Mutating a minibinder against an Xre domain antitoxin

The starting design is a 92-residue minibinder that rests two helices and a loop against its target, an Xre domain protein annotated as the antitoxin component of a toxin-antitoxin system.

Target sequence: MKIKVKAFSVFYLAKVQNKMKLTKEARKKMLNKTIARALEDKLNVSYWTLVKWRSMDETPLYHRSEAIRDKVIEVLEMTEEEAFTKNEE

Starting design: NLANISPATAQFITFRIIDYIELLKDDEPPSIIEELGRIALQGSRLVDFMKYGGDDDPEEYGLDFNPNNEEEVAEFLSKLVSAAEFLARKAQ

In silico complex, binder last:
């Protein structure tokens, strides 16, 4: 089956902007207990909230606010581009 | 057939269990909450593996079972569904 990459790229950019998820590397870092605890404290959210947000295709870690996004990047010691990626299907 | 549950369905069930844990944690024995927590954590890690794992080593996801083995996945999903059913009865 041939993949229709061209059509995807045009409509993808117009359709999907702002839907961000964590990268694989960011998700793996969040499995570290010390990092998870730091995120709980910095973000003032429960552990279980972080468990849910880690796997969401439109993660509140990016979308809830710029302040949360900045704190996530700081705690993970990653750039925004390293921590988050677009939901590309 | 539980082995055919989609990643989205598994995630939904897992999130429902998490919501119930937070709702019921003050009303249930700590040992019950801890067991449900272990099941929910494994569920969230299975979902991560199903959605993003590709050819990765399953141990990188902290799973207690082999997610590439259909029988082990079905057994875990049975536990996940049973936990959700138990909590649904408690919330009535």
């Amino acid at each position: 089956m041939k993949i229709k990459v061209k059509a995807f790229s045009v409509f993808y950019l117009a359709k999907v902007q702002n839907k961000m998820k964590l990268t694989k590397e960011a998700r793996k870092k969040m499995l570290n207990k010390t990092i998870a605890r730091a995120l709980e404290d910095k973000l003032n959210v429960s552990y279980w909230t972080l468990v849910k947000w880690r796997s969401m295709d439109e993660t509140p870690l990016y979308h809830r606010s710029e302040a949360i996004r900045d704190k996530v990047i700081e705690v993970l010691e990653m750039t925004e581009e390293e921590a988050f990626t677009k939901n590309e299907e | 057939n539980l082995a055919n549950i989609s990643p989205a369905t598994a995630q939904f069930i897992t999130f429902r269990i998490i919501d119930y844990i937070e709702l019921l944690k003050d009303d249930e024995p700590p040992s019950i909450i801890e067991e449900l927590g272990r099941i929910a954590l494994q569920g969230s890690r299975l979902v991560d593996f199903m959605k993003y794992g590709g050819d990765d080593d399953p141990e990188e996801y902290g799973l207690d079972f082999n997610p590439n083995n259909e029988e082990e996945v079905a057994e875990f999903l049975s536990k996940l569904v049973s936990a959700a059913e138990f909590l649904a009865r408690k919330a009535q």

All structures here are predictions, and each outcome comes from comparing modelled interfaces, with nothing measured.

From the binder's first helix, Phe15, Ile18 and Glu22 pack against a target patch comprising Trp48, Lys52 and Met56, while Asp19 pairs with target Lys52. From the second, Ser44 and Asp48 engage target Arg54, and Lys51 and Tyr52 reach target Asp57. In the loop, binder Asp56 and Glu60 pair with target Lys24 and Lys28. Each candidate carries one new binder mutation and is compared with the working design, the best so far.

1. The mutation p.Asp48Glu lengthens a second-helix side chain that forms a salt bridge with target Arg54. The candidate ranks about level with the starting design, which stays in place. Glutamate keeps the bridge and packs against target Arg54 and Ser55, but binder Ser44 loses its hydrogen bond to Arg54, so gain and loss may cancel.

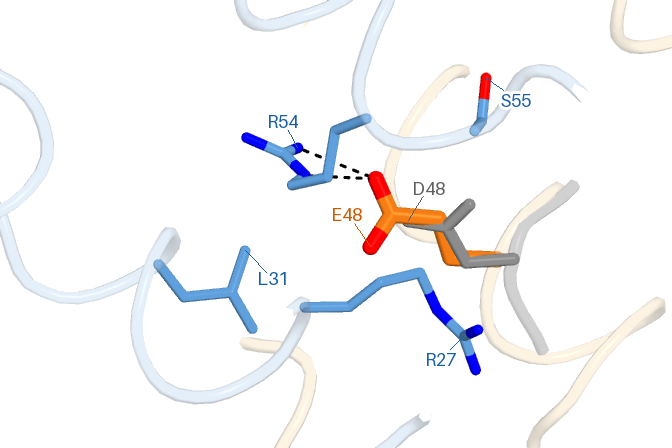
The p.Asp48Glu site near target Arg27, Arg54 and Ser55, with the old side chain gray, the new one orange and target residues blue. Throughout, dashed lines are the polar contacts of just the one model drawn; the text follows the consensus of the predictions, so the two can differ.

2. Binder Tyr52 lies against target Lys21 and Arg27 and hydrogen-bonds to target Asp57. With p.Tyr52Gln the candidate ranks better and becomes the working design. Glutamine packs against target Lys24 instead, and binder Gln11 loses its hydrogen bond to the backbone of target Ser55. A slimmer, flexible polar side chain may fit more easily among these charged residues.

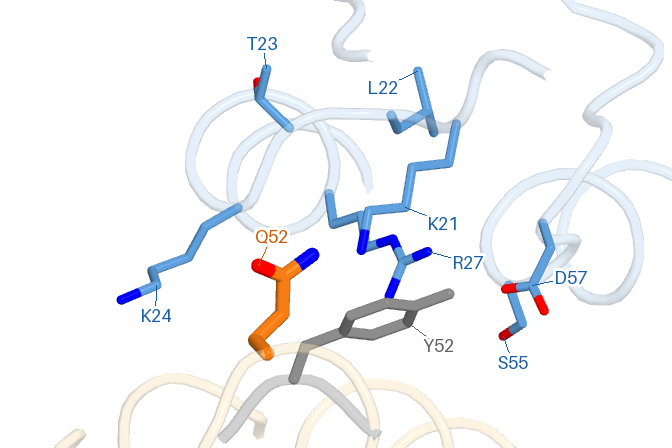
The p.Tyr52Gln site beside target Lys21, Lys24, Arg27 and Asp57.

3. Next, p.Ala3Ser adds a hydroxyl to a loop residue with no lasting target contact. The ranking is essentially unchanged, and alanine stays. Serine also makes no steady contact, which probably explains the indifference, although binder Leu41 no longer packs against target Val51.

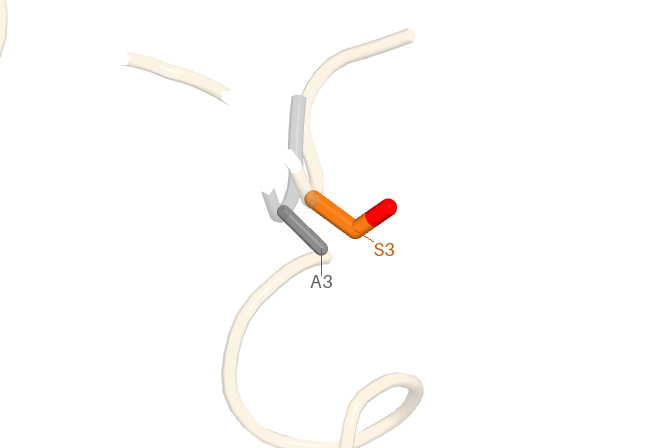
The p.Ala3Ser site, with no target residue near enough to draw.

4. In p.Ser44Phe, an aromatic ring replaces the small residue that hydrogen-bonds to target Arg54. This candidate ranks far worse, and the prediction cannot place it reliably on the target. Phenylalanine cannot supply that bond, and its bulk probably crowds the second helix away from its partner.

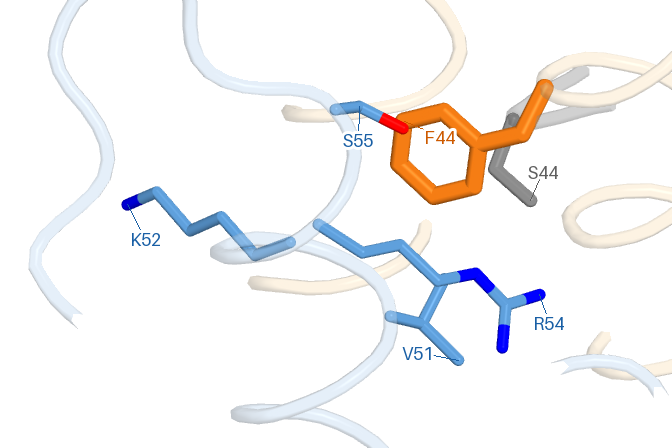
The p.Ser44Phe site with target Val51, Lys52, Arg54 and Ser55.

5. Binder Asp48 now forms salt bridges with target Arg27 and Arg54 and a hydrogen bond with target Ser55. Neutralizing it with p.Asp48Gln gives a candidate that ranks worse. Glutamine merely packs against Ser55. Binder Gln52 gains packing and a hydrogen bond with Arg27, but binder Ser44 releases Arg54 and binder Leu41 leaves target Tyr47 and Trp48. The losses apparently outweigh the gains.

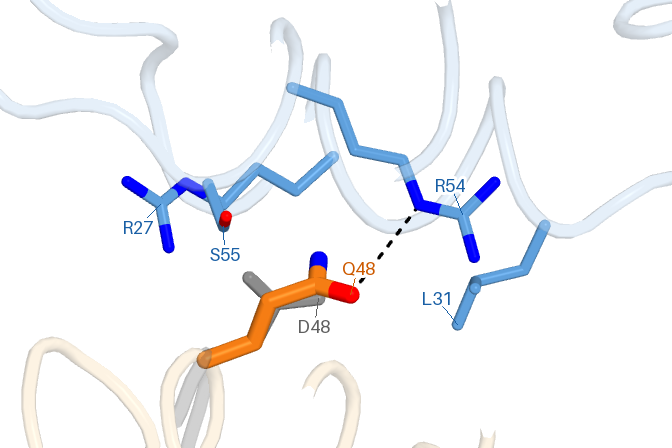
The p.Asp48Gln site among target Arg27, Leu31, Arg54 and Ser55.

6. On the first helix, p.Phe15Thr puts a small polar residue in place of the ring covering target Lys52 and Met56. The result ranks far worse, with no dependable binding arrangement. Threonine is probably too short to cover the methionine and the hydrocarbon stem of the lysine.

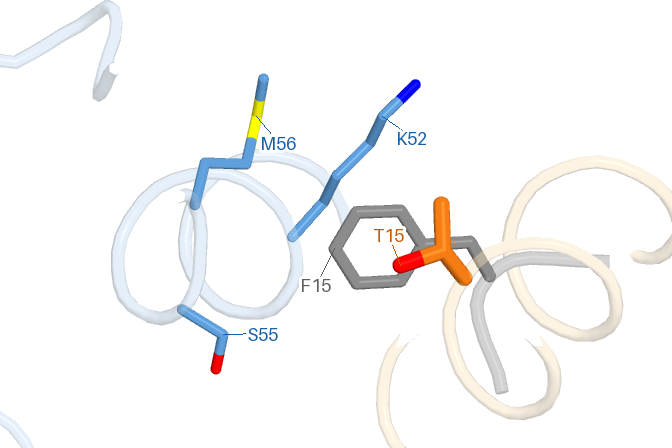
The p.Phe15Thr site facing target Lys52, Ser55 and Met56.

7. The mutation p.Asp48Ile exchanges the carboxylate that engages target Arg27, Arg54 and Ser55 for a branched hydrocarbon. It ranks far worse, and the modelled docking becomes uncertain. Isoleucine likely gives up the polar bonds while adding bulk that fits poorly here.

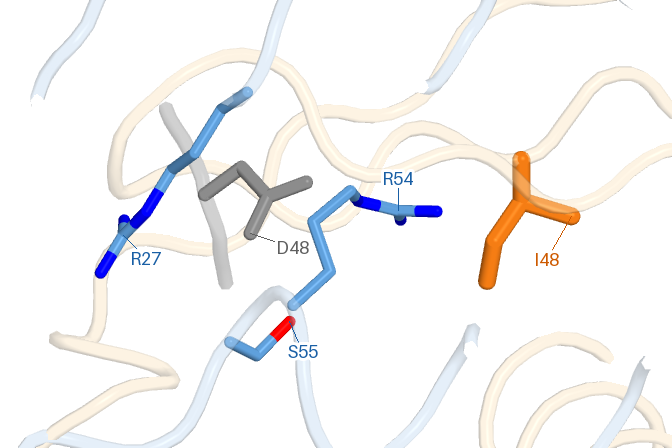
The p.Asp48Ile variant laid onto the earlier design's pose, near target Arg27, Arg54 and Ser55.

8. The substitution p.Asp48Glu returns, now alongside binder Gln52 and replacing an aspartate that reaches both target arginines and Ser55. This time the candidate ranks worse and has no well-defined position on the target. Since the charge is preserved, the extra length may disrupt a network that aspartate fits closely. A mutation tolerated in one background can be costly in another.

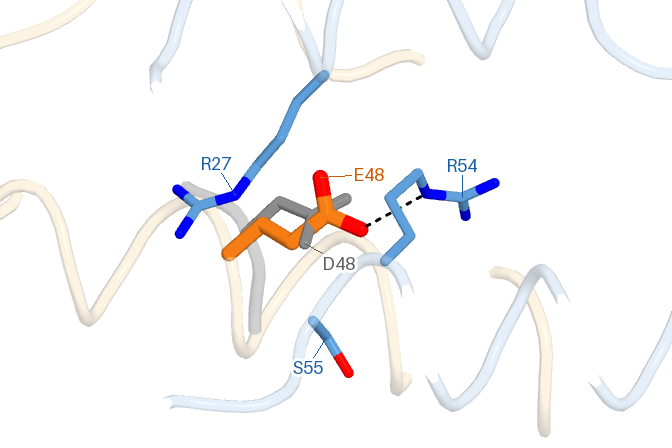
The p.Asp48Glu site beside target Arg27, Arg54 and Ser55.

9. With p.Phe15Leu, the side chain against target Lys52 and Met56 stays hydrophobic but loses its ring. The ranking is far worse, and no trustworthy complex emerges. Hydrophobicity alone seems insufficient, perhaps because the patch calls for a broad, flat face.

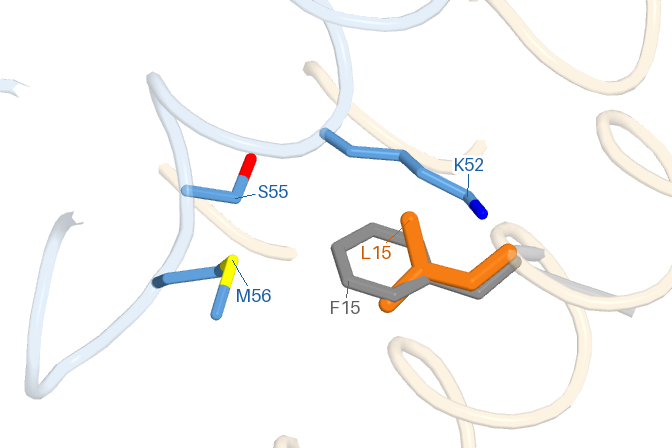
The p.Phe15Leu variant laid onto the earlier design's pose, by target Lys52, Ser55 and Met56.

10. Binder Ile21, on the first helix, only grazes target Trp48, and p.Ile21Glu gives this position a charge. The candidate ranks worse, its placement left in doubt. So faint a contact explains little, though a carboxylate may be unwelcome at the edge of a hydrophobic patch.

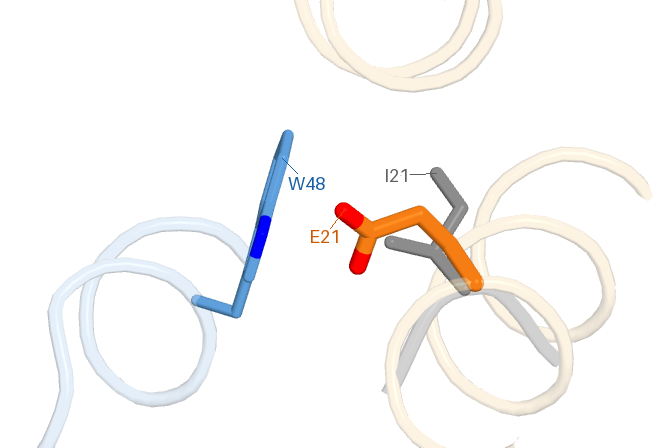
The p.Ile21Glu site next to target Trp48.

11. In the loop, p.Glu60Leu replaces a residue that both packs against target Lys28 and forms a salt bridge with it. This ranks far worse, and the prediction settles on no convincing arrangement. Leucine could still offer packing, so the likely cost is the loss of negative charge facing a lysine-rich surface.

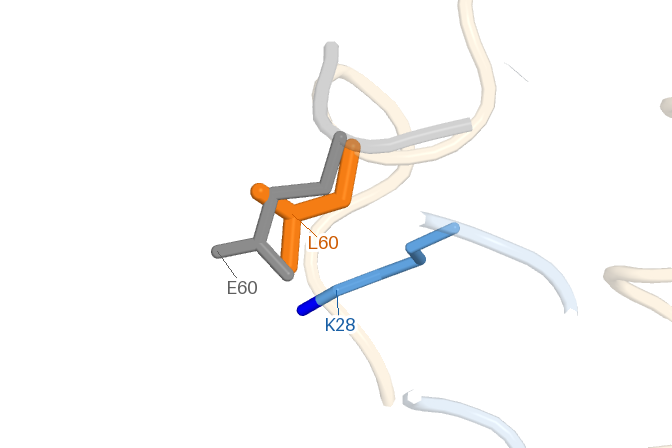
The p.Glu60Leu site opposite target Lys28.

12. The mutation p.Phe15Tyr adds a hydroxyl to the ring lying on target Lys52 and Met56. The candidate ranks far worse and cannot be positioned with confidence. The hydroxyl may lack room or a bonding partner. Taken with threonine and leucine, this suggests a site that demands both the shape and the nonpolar character of phenylalanine.

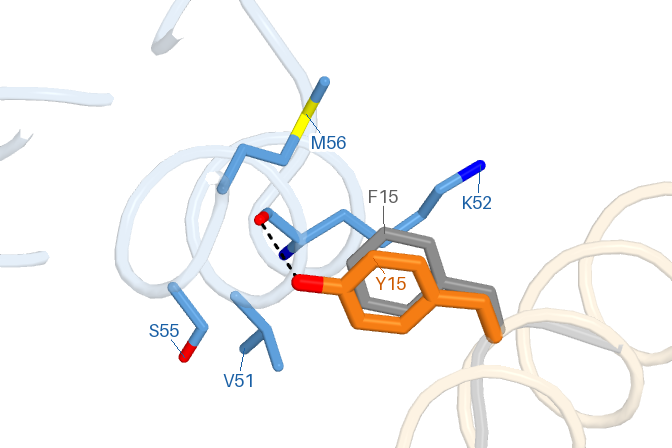
The p.Phe15Tyr site with target Val51, Lys52, Ser55 and Met56.

13. On the second helix, p.Val47Leu enlarges a residue that just brushes target Ser55. It ranks worse, and how the candidate docks is unclear. The marginal contact offers no firm explanation, but there may be little room for a longer side chain.

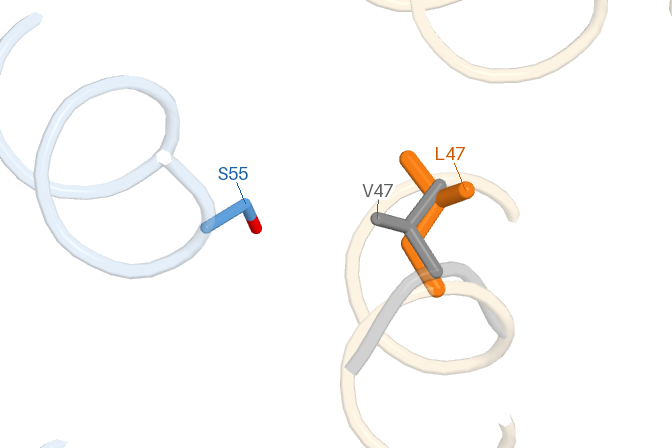
The p.Val47Leu site near target Ser55.

14. Binder Tyr20, on the first helix, has no persistent contact with the target. The candidate carrying p.Tyr20Leu ranks better and takes over as the working design. Leucine makes no lasting contact either, and binder Leu41 loses its packing against target Val51, so the contacts do not explain the gain. Leucine favors helices and may help the binder's own fold.

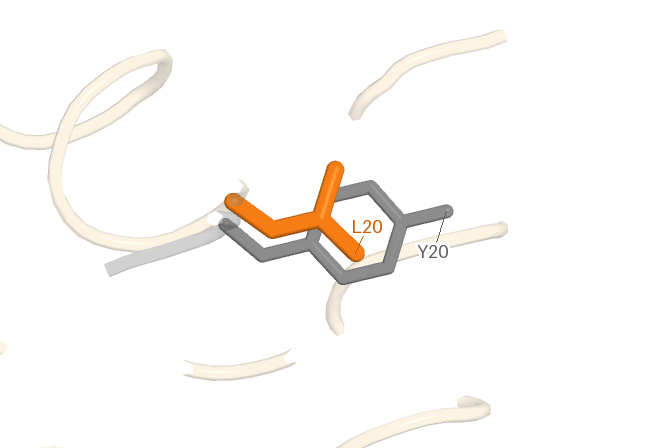
The p.Tyr20Leu site, with no target residue within drawing range.

15. In this working design, binder Asp48 retains only its salt bridge to target Arg54. With p.Asp48Pro the candidate ranks far better, and the mutation is carried forward. Proline packs against target Arg27 and Ser55, binder Leu41 regains target Val51, and binder Arg45 packs against target Leu31, although it also nears the like-charged Arg54. Binder Ser44, Lys51 and Glu60 lose their respective bonds to target Arg54, the Ser55 backbone and Lys28. Proline often bends helices, and its compact ring may reseat this one so that packing more than repays the lost polar bonds.

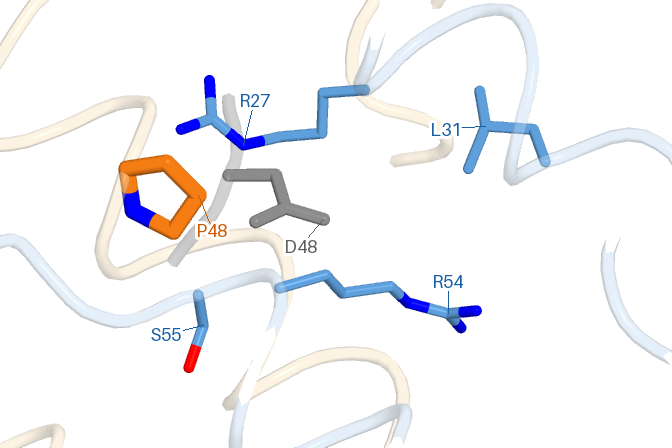
The p.Asp48Pro site among target Arg27, Leu31, Arg54 and Ser55.

16. The mutation p.Pro48Ser swaps the ring resting on target Arg27 and Ser55 for a small hydroxyl side chain. The candidate ranks far worse, without a reliable modelled complex, so proline remains. Small size is apparently not enough, since serine offers neither the ring's packing and rigidity nor aspartate's charge.

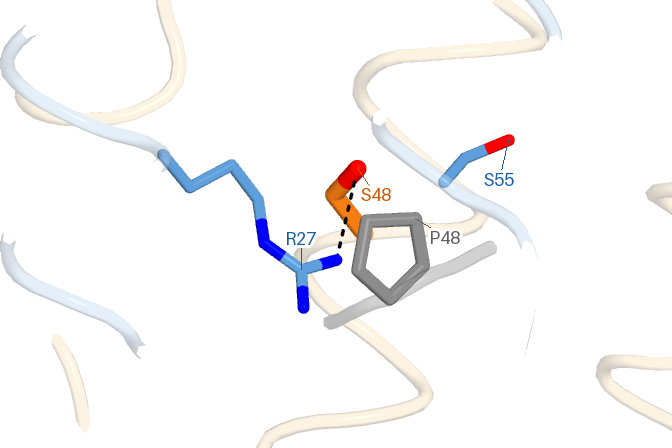
The p.Pro48Ser site beside target Arg27 and Ser55.

The best design overall is candidate 15, which combines p.Tyr20Leu, p.Asp48Pro and p.Tyr52Gln. It ranks far better than the starting design, and its interface is predicted with confidence.

Final design: NLANISPATAQFITFRIIDLIELLKDDEPPSIIEELGRIALQGSRLVPFMKQGGDDDPEEYGLDFNPNNEEEVAEFLSKLVSAAEFLARKAQ

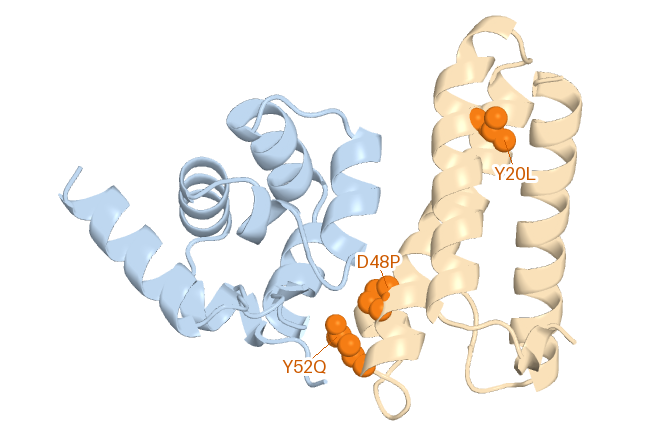
The whole final complex, with the target pale blue, the binder pale orange and the side chains that differ from the start as orange spheres.

Against this target, the predictions favor a packed center bordered by complementary charges. Binder Phe15 covers target Lys52 and Met56, and threonine, leucine and tyrosine are all poor substitutes. Binder Ile18, Glu22 and Ala40 lie against target Trp48, Leu41 against target Val51, and Arg45 against target Leu31. Around them, binder Asp19 pairs with target Lys52, Lys51 with target Asp57, and the acidic loop residues Asp56 and Glu60 with target Lys24, though of these pairing residues only Glu60 is tested by mutation.

At binder position 48, facing target Arg27 and Ser55, the models prefer compact, rigid proline, with aspartate a workable alternative and glutamate, glutamine, isoleucine and serine best avoided. They favor glutamine over tyrosine at binder position 52, where it finally packs on target Lys21 and hydrogen-bonds to target Arg27, and leucine at position 20, away from the interface. They disfavor added bulk at binder positions 44 and 47, a negative charge at 21, and a hydrophobic replacement for the acid at 60.